The target is a lipocalin-like domain-containing protein from Bacteroidales.

Target sequence: MQYNGTIQYKVLSGGGLDGNGEPIISTVSWSEPIRCLYKTVKHSNTIYQQGKFTDKSYEILIESRDFQADTVKLTNDRTQFLGEFEVQDIEFVNRSGRVKITV

Starting nanobody, numbered sequentially like the target: EVQLVESGGGLVQAGGSLGLSCSASGLNRAILVMGWYRQAPGKQREFVARIKLSGVTYYADTVKGRFTISRDNAKNTVYLQMNSLKPEDTAVYYCSSRLGRNNEYWGQGTLVTVSS

Structure prediction before any mutation:
């Protein structure tokens, strides 16, 4: 597979309760980069939301069926940050262990 | 096709415990959210608990501290551990699974009866 970017998925640490029954604050970190092949999926109309246009989603192909995350950030092969996204779908693509993530 | 199979329902005394499970099969994609709802006779179906693929959990206020949801992603199975059961917990419990934006599936339900 020819890659054109990377994703990193959000990792939550902490949480739960301390010895007094009080919540422990969760912390956020990001995984090591996973190489991907992504493509832009454009809406037929630009959607205005929160003072900005929302017109893009991405289909992201990776060679791992172990992906089990709710949030990713996507970076292209020119090291440009494309965004942080909530995962909308994780499809199994053939028997080779590839998954397609839609954001 | 996608099938959800619940098990573990039954009769239990108040104060007791019961574990429910629900296994999903026929999948061509990951399950983003798994959850439990319940419906008592004459009432609307109500949310009990849900768990995201990452393991993040949410509970209804009426069950916090007594019920625990968990999932085994390798088995596509969700569990509900119910402790300190009350007669008010008597209901048909339904498993739910959301695979994508508009792909939500439901089990046929399992009856939990809590006797006083």
């Amino acid at each position: 597979m020819q890659y054109n970017g990377t994703i990193q998925y959000k990792v939550l640490s902490g949480g739960g309760l301390d010895g007094n029954g009080e919540p422990i604050i969760s912390t956020v970190s990001w995984s090591e980069p996973i190489r991907c092949l992504y493509k832009t999926v454009k809406h037929s109309n630009t959607i205005y939301q929160q003072g900005k246009f929302t017109d893009k989603s991405y289909e992201i192909l990776i060679e791992s069926r172990d992906f089990q995350a709710d949030t990713v950030k996507l970076t292209n092969d020119r090291t440009q940050f494309l965004g942080e996204f909530e995962v909308q779908d994780i499809e199994f693509v053939n028997r080779s262990g590839r998954v397609k993530i839609t954001v | 096709e996608v099938q959800l199979v619940e098990s573990g329902g039954g009769l239990v005394q108040a104060g007791g415990s019961l574990g429910l499970s629900c296994s999903a099969s026929g999948l061509n994609r990951a399950i983003l959210v798994m959850g439990w709802y319940r419906q008592a006779p004459g009432k609307q179906r109500e949310f009990v608990a849900r768990i995201k693929l990452s393991g993040v959990t949410y509970y209804a206020d009426t069950v916090k501290g007594r019920f625990t949801i968990s999932r085994d992603n390798a088995k596509n199975t969700v569990y509900l551990q119910m402790n300190s059961l009350k007669p008010e917990d008597t209901a048909v419990y339904y498993c739910s699974s959301r695979l994508g934006r508009n792909n939500e599936y439901w089990g046929q339900g399992t009856l939990v009866t809590v006797s006083s």

All structures and binding effects here are computed, so experiments might show something different.

Problem: Before I order a nanobody with L32→K, S54→H and R101→K, tell me: do these mutations hurt binding?

Solution: Yes, predicted binding suffers badly. In the template, our best design so far, L32 in CDR1 rests against target Q88 and I90, S54 in CDR2 hydrogen-bonds to target D70, and R101 in CDR3 lies against Q88. The candidate has no reliable pose. A charge beside the hydrophobic I90 may be costly, but we cannot separate the three mutations.

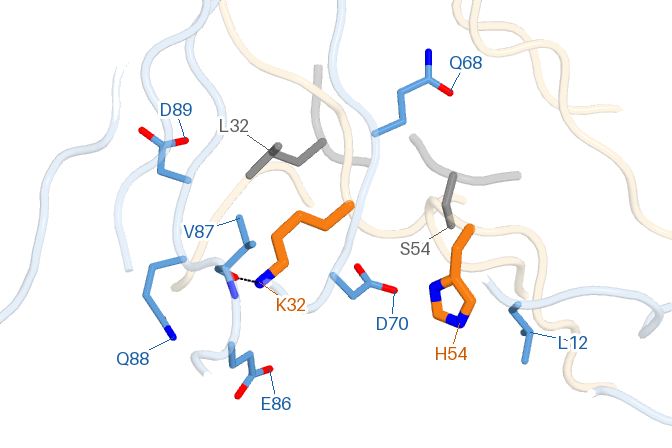
S54→H and L32→K near target D70, Q88 and D89, with old side chains gray, new ones orange and target residues blue. In every panel, a dashed line is a polar contact in that particular model; the text goes by what most predictions agree on, which may be fewer bonds.

Problem: Estimate whether R29→I, L32→A and L53→V together improve, impair or maintain binding.

Solution: They likely impair it severely. The template's R29, in CDR1, forms salt bridges with target D89 and E91, while its L53, in CDR2, leans on target Q68. This candidate removes that charge and shortens two contacting leucines, and no convincing complex emerges. Any of these losses could contribute.

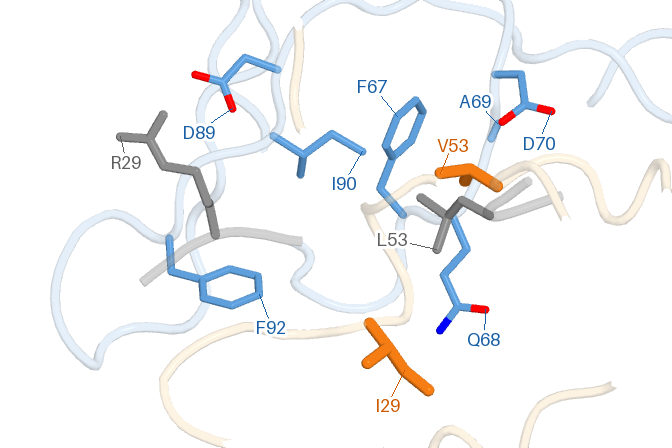
L53→V and R29→I, overlaid on the template's pose, near target Q68, D89 and I90.

Problem: Could I trouble you to assess whether N28→S, L53→R and S54→D make a better or a worse binder?

Solution: A much worse one, by prediction. The template's N28, in CDR1, shares a backbone hydrogen bond with target F92. Aspartate at 54 would put a negative charge beside target D70, where serine makes a hydrogen bond. Repulsion is plausible, though unproven with three mutations and no dependable pose.

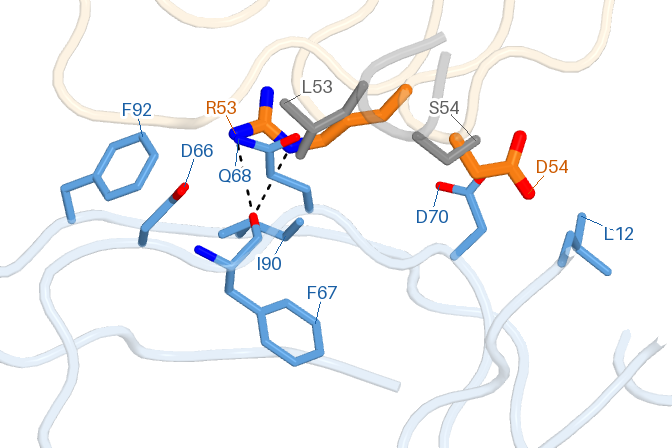
L53→R and S54→D near target F67, Q68 and D70.

Problem: Is the candidate with L32→F, L53→F and L99→M worse at binding than the template?

Solution: Yes, it is predicted to be worse. Both interface leucines become rigid aromatic rings, while L99, in CDR3, only grazes target D89 to begin with. The rings may fit poorly against target Q88, I90 and Q68, but the pose is too uncertain to tell.

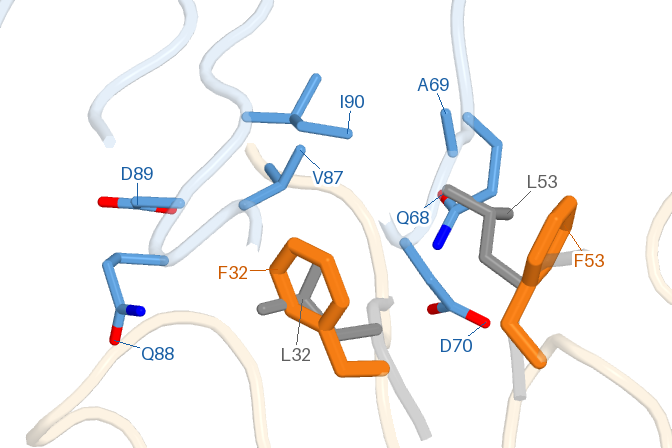
L32→F and L53→F near target Q68, Q88 and I90.

Problem: Is it true that N28→F, R29→I and L53→H would leave binding unaffected?

Solution: No, predicted binding drops steeply. Two polar CDR1 residues turn hydrophobic, and an imidazole replaces the leucine against target Q68. The model cannot place this candidate with confidence. Isoleucine cannot form R29's salt bridges, though the other mutations may matter too.

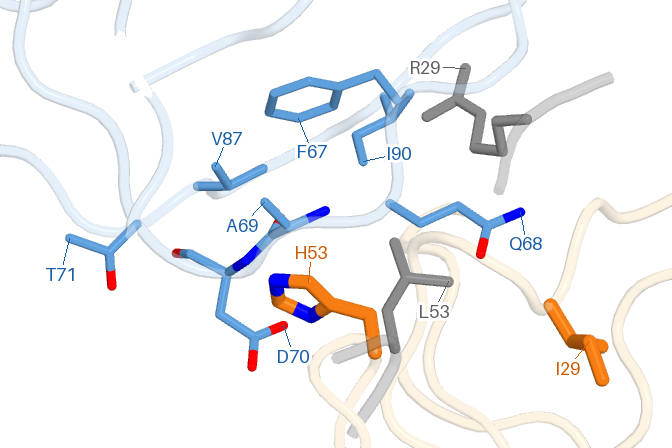
L53→H and R29→I, overlaid on the template's pose, near target Q68, D70 and I90.

Problem: Should R29→I on its own be avoided?

Solution: Yes, computed binding falls sharply. Arginine both lies against target D89 and E91 and complements their negative charges. Isoleucine is shorter and neutral, and with it no credible pose remains. This mutation alone could account for the poor showing of both earlier candidates that carry it.

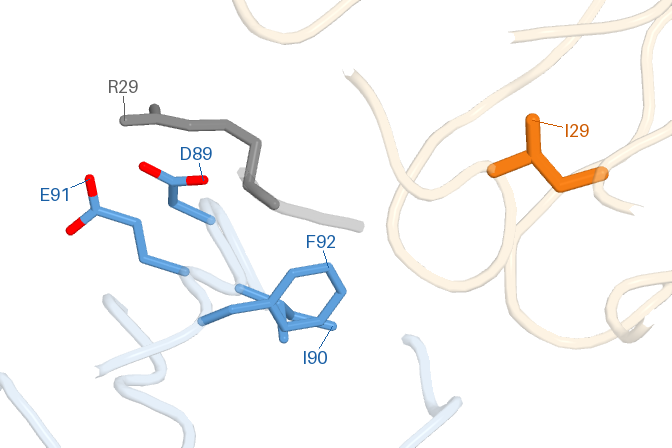
R29→I, overlaid on the template's pose, near target D89 and E91.

Problem: Before R29→W goes on the order sheet, does it hurt binding?

Solution: Yes, the prediction is far worse. Tryptophan offers plenty of surface but no positive charge for target D89 and E91, and again the placement is unreliable. We can infer that bulk does not substitute for the salt bridges.

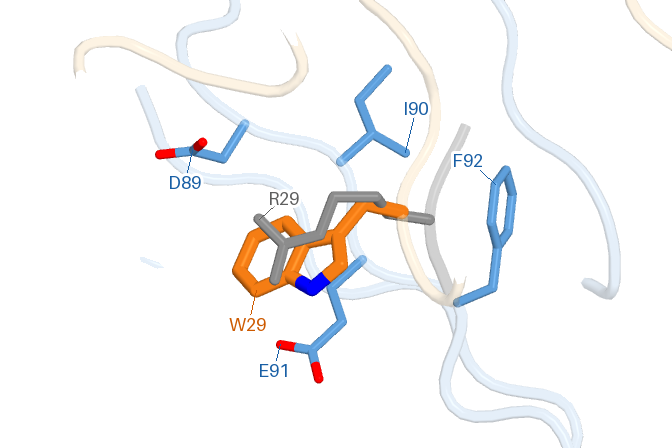
R29→W near target D89, E91 and F92.

Problem: Estimate whether A30→P, in CDR1, improves, impairs or maintains binding.

Solution: It likely impairs it. The template's A30 sits against target I90 and shares a backbone hydrogen bond with it. Proline touches I90 and F92 but loses that bond, as fits a residue without an amide hydrogen. Binder N28 also loses its bond to F92, and R29 its close packing with D89 and E91. The loop's fit along this target strand appears disturbed.

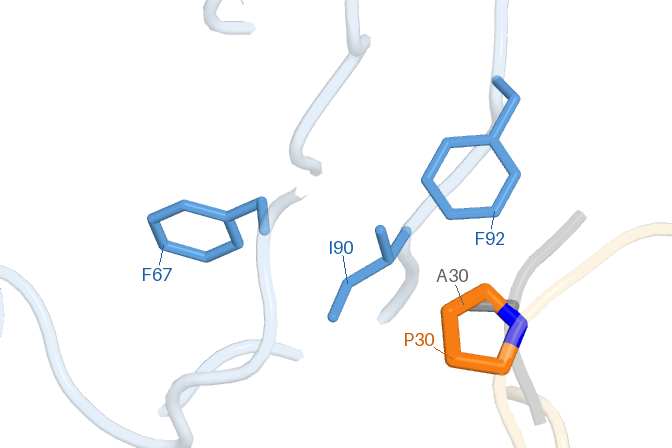
A30→P near target F67, I90 and F92.

Problem: Would you assess whether N28→D makes this a better or a worse binder?

Solution: A better binder, the model predicts. Aspartate is nearly the same shape as asparagine and keeps the backbone hydrogen bond to target F92. No new contact appears, so the contacts do not explain the gain. This candidate becomes the template.

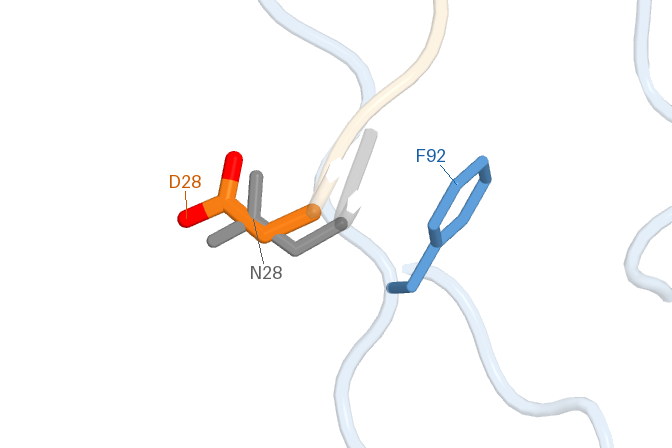
N28→D beside target F92.

Problem: Is the R29→D candidate worse at binding than the new template?

Solution: Yes, far worse in the prediction. A short acidic side chain would now face target D89 and E91, presumably turning attraction into repulsion, and no trustworthy pose results. Isoleucine, tryptophan and aspartate all lack arginine's positive charge, the simplest reading of their shared outcome.

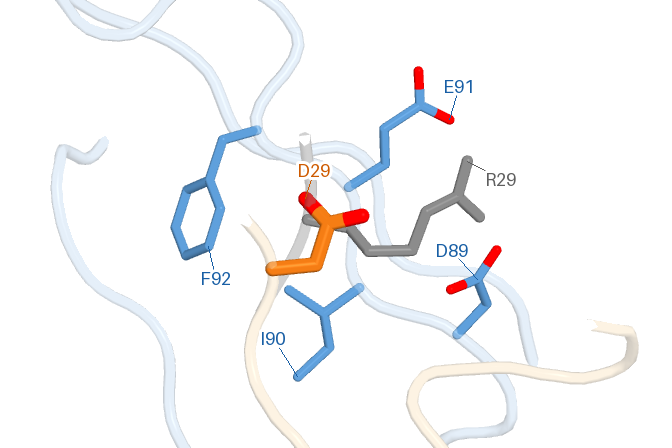
R29→D near target D89 and E91.

Problem: Is it true that D28→N, A30→G and L53→E would leave binding unchanged?

Solution: No, expected binding drops heavily. The candidate undoes the gain at 28, removes the methyl group resting on target I90, and puts an acid against Q68, not far from the acidic D70. Glycine may also loosen CDR1. With no settled pose, these remain possibilities.

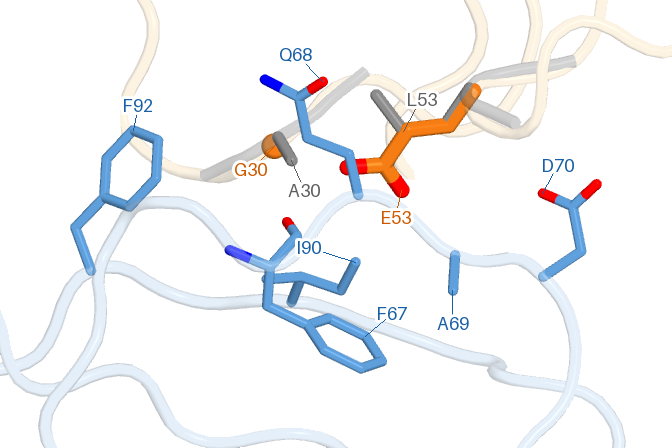
L53→E and A30→G, overlaid on the template's pose, near target Q68, D70 and I90.

Problem: Should the combination S54→G, V56→P and R101→W be avoided?

Solution: No, it boosts predicted binding. In CDR2, G54 hydrogen-bonds to target D70 through its backbone, and P56, like the valine before it, only brushes target L12 and D70. R101 hardly reaches target Q88 and T102 in the template, whereas W101 spreads across H43, Q88, D89 and T102 and adds a backbone hydrogen bond with Q88. Glycine and proline might favor a suitable turn in CDR2, but this candidate cannot apportion the credit. All three mutations enter the template.

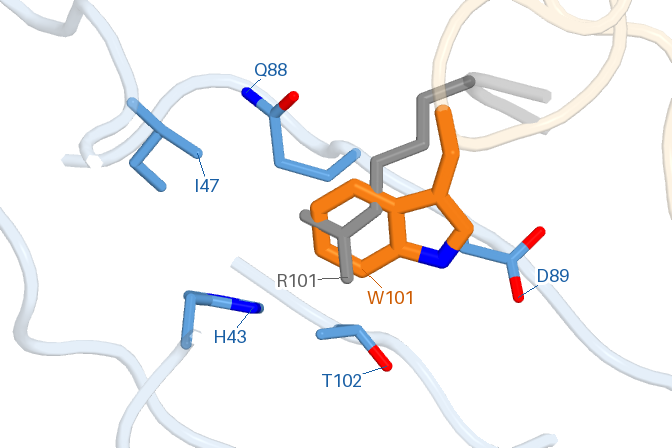
R101→W among target H43, Q88, D89 and T102.

Problem: Before I order L53→F, tell me: does it hurt binding?

Solution: Yes, modelled binding suffers. Phenylalanine keeps leucine's contact with target Q68 and reaches I90 as well, so lost contacts are not the explanation. Perhaps the rigid ring fits less comfortably than leucine.

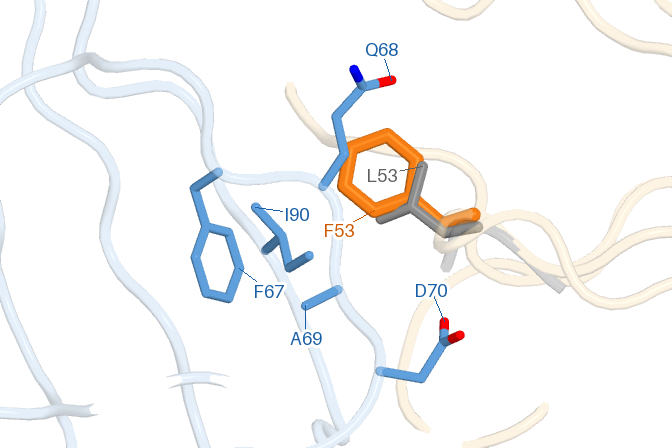
L53→F near target Q68 and I90.

Problem: Estimate whether R29→P, A30→S and G54→N improve, impair or maintain binding.

Solution: They likely impair it greatly. Proline removes the charge paired with target D89 and E91, serine brings a hydroxyl to the hydrophobic I90 and F92, and asparagine adds a side chain beside D70. The pose is unresolved. Given the single mutations at 29, losing arginine is probably enough.

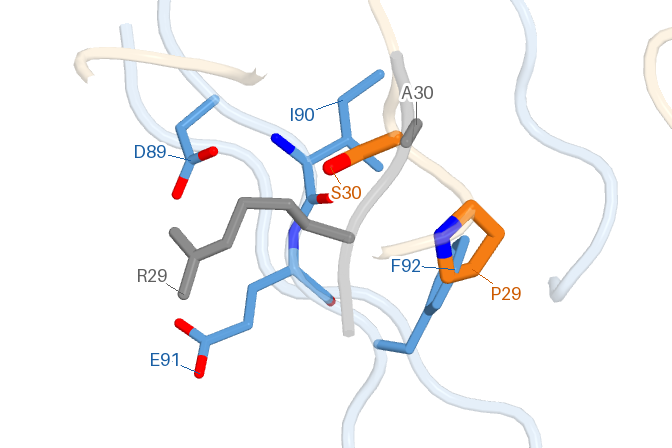
R29→P and A30→S, overlaid on the template's pose, near target D89, I90, E91 and F92.

Problem: Could you assess whether W101→R makes a better or a worse binder?

Solution: Neither; predicted binding stays comparable. Arginine only skims target Q88 and D89, giving up tryptophan's broad packing and backbone bond. Meanwhile, binder D28 no longer sits close to the like-charged target E91, which may compensate. The earlier gain therefore seems to owe more to G54, P56 or both than to tryptophan. The template keeps W101.

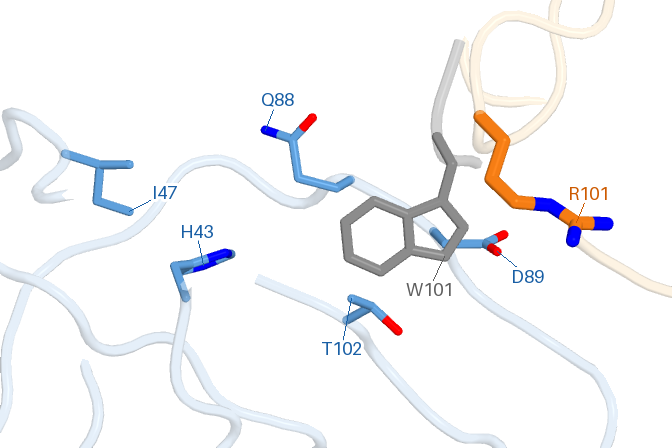
W101→R among target H43, Q88, D89 and T102.

Problem: Is the candidate with A30→G, L32→Q and G55→R worse at binding than the template?

Solution: Yes, it is computed to be much worse. Both nonpolar side chains touching target I90 are replaced, and a long arginine enters CDR2 where glycine scarcely meets target D70. Pairing with that acid looks attractive, but no reliable pose supports it. Weaker packing around I90 is one possible cause.

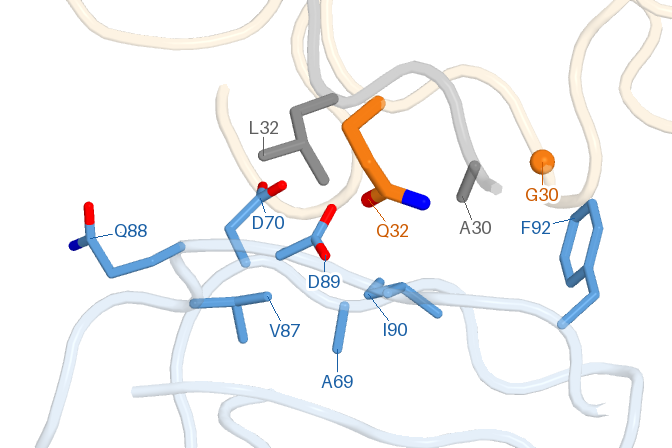
L32→Q and A30→G, overlaid on the template's pose, near target Q88, I90 and F92.

Problem: Is it true that A30→D, L53→V and G54→M would leave binding unaffected?

Solution: No, predicted binding falls a long way. Aspartate would press a charge against target I90 and F92, valine has less reach toward Q68, and methionine could crowd the backbone's approach to D70. The model finds no convincing arrangement, so we cannot say which matters most.

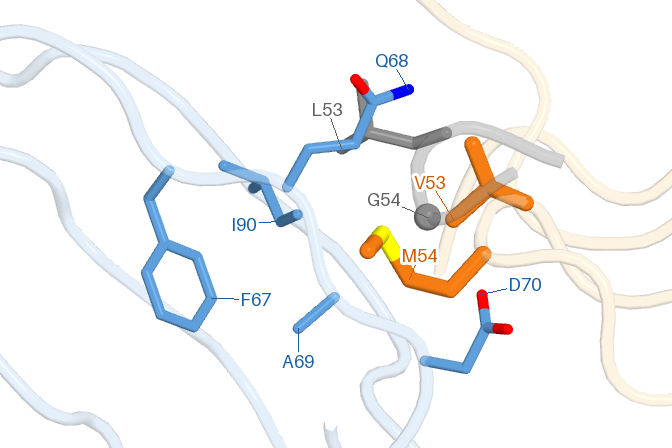
L53→V and G54→M near target Q68, A69 and D70.

Problem: Should D28→E with L32→A and G54→S be avoided?

Solution: Yes, predicted binding drops sharply. E28 keeps the backbone bond to target F92, but A32 touches only Q88, losing I90. S54 adds a side-chain hydrogen bond to target D70, and binder L53 gains a backbone bond there. The backbone bond with Q88 passes from binder W101 to G100, W101 reaches target I47, and framework residue N73 loses its hydrogen bond and packing with target Q68. The losses at I90 and Q68 may outweigh the additions, though no mutation is isolated.

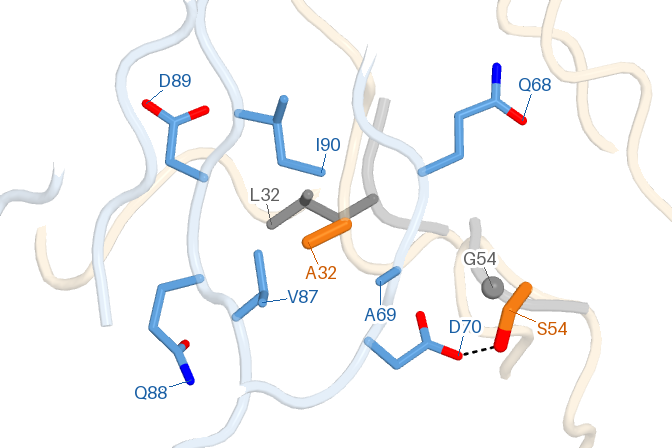
L32→A and G54→S near target Q68, D70, Q88 and I90.

Problem: Before I put A30→F on the order sheet, does it hurt binding?

Solution: Yes, binding is predicted to suffer. Phenylalanine preserves the backbone bond to target I90 and the packing on I90 and F92, and also reaches target R65 and V99. Those added contacts do not explain a decline. Alanine may simply fit here with less strain, and it stays in the template.

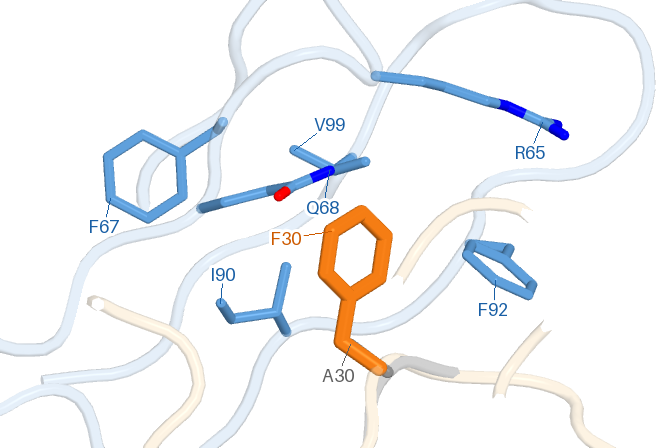
A30→F among target R65, I90, F92 and V99.

The best design overall carries N28→D, S54→G, V56→P and R101→W. Its predicted binding is far better than the starting nanobody's, with moderate confidence in the modelled interface.

Final sequence: EVQLVESGGGLVQAGGSLGLSCSASGLDRAILVMGWYRQAPGKQREFVARIKLGGPTYYADTVKGRFTISRDNAKNTVYLQMNSLKPEDTAVYYCSSRLGWNNEYWGQGTLVTVSS

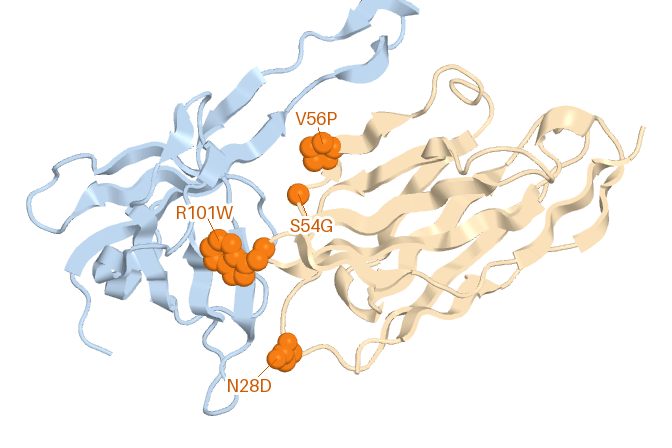
The final complex, with the target pale blue, the binder pale orange and the side chains that differ from the start as orange spheres.

So what does this target want? The predictions favor a CDR1 that follows the target strand from Q88 to F92, with backbone hydrogen bonds from binder positions 28 and 30. The clearest requirement is arginine at 29, facing target D89 and E91. Aspartate is preferred to asparagine at 28, and alanine to proline or phenylalanine at 30. Leucine at 32 covers target I90, although it is only ever changed in combination.

At the target loop holding Q68 and D70, the predictions favor leucine over phenylalanine at binder position 53, and glycine at 54 together with proline at 56. Binder K52 rests on D70 and N73 hydrogen-bonds to Q68, but neither is tested. In CDR3, tryptophan and arginine serve about equally at 101.

The predictions argue against removing the positive charge at 29, disrupting CDR1's backbone bonds, or adding aromatic bulk at 30 or 53. Less directly, they discourage polar side chains against target I90 and acids near D70. A side chain that touches more of this target does not necessarily improve predicted binding.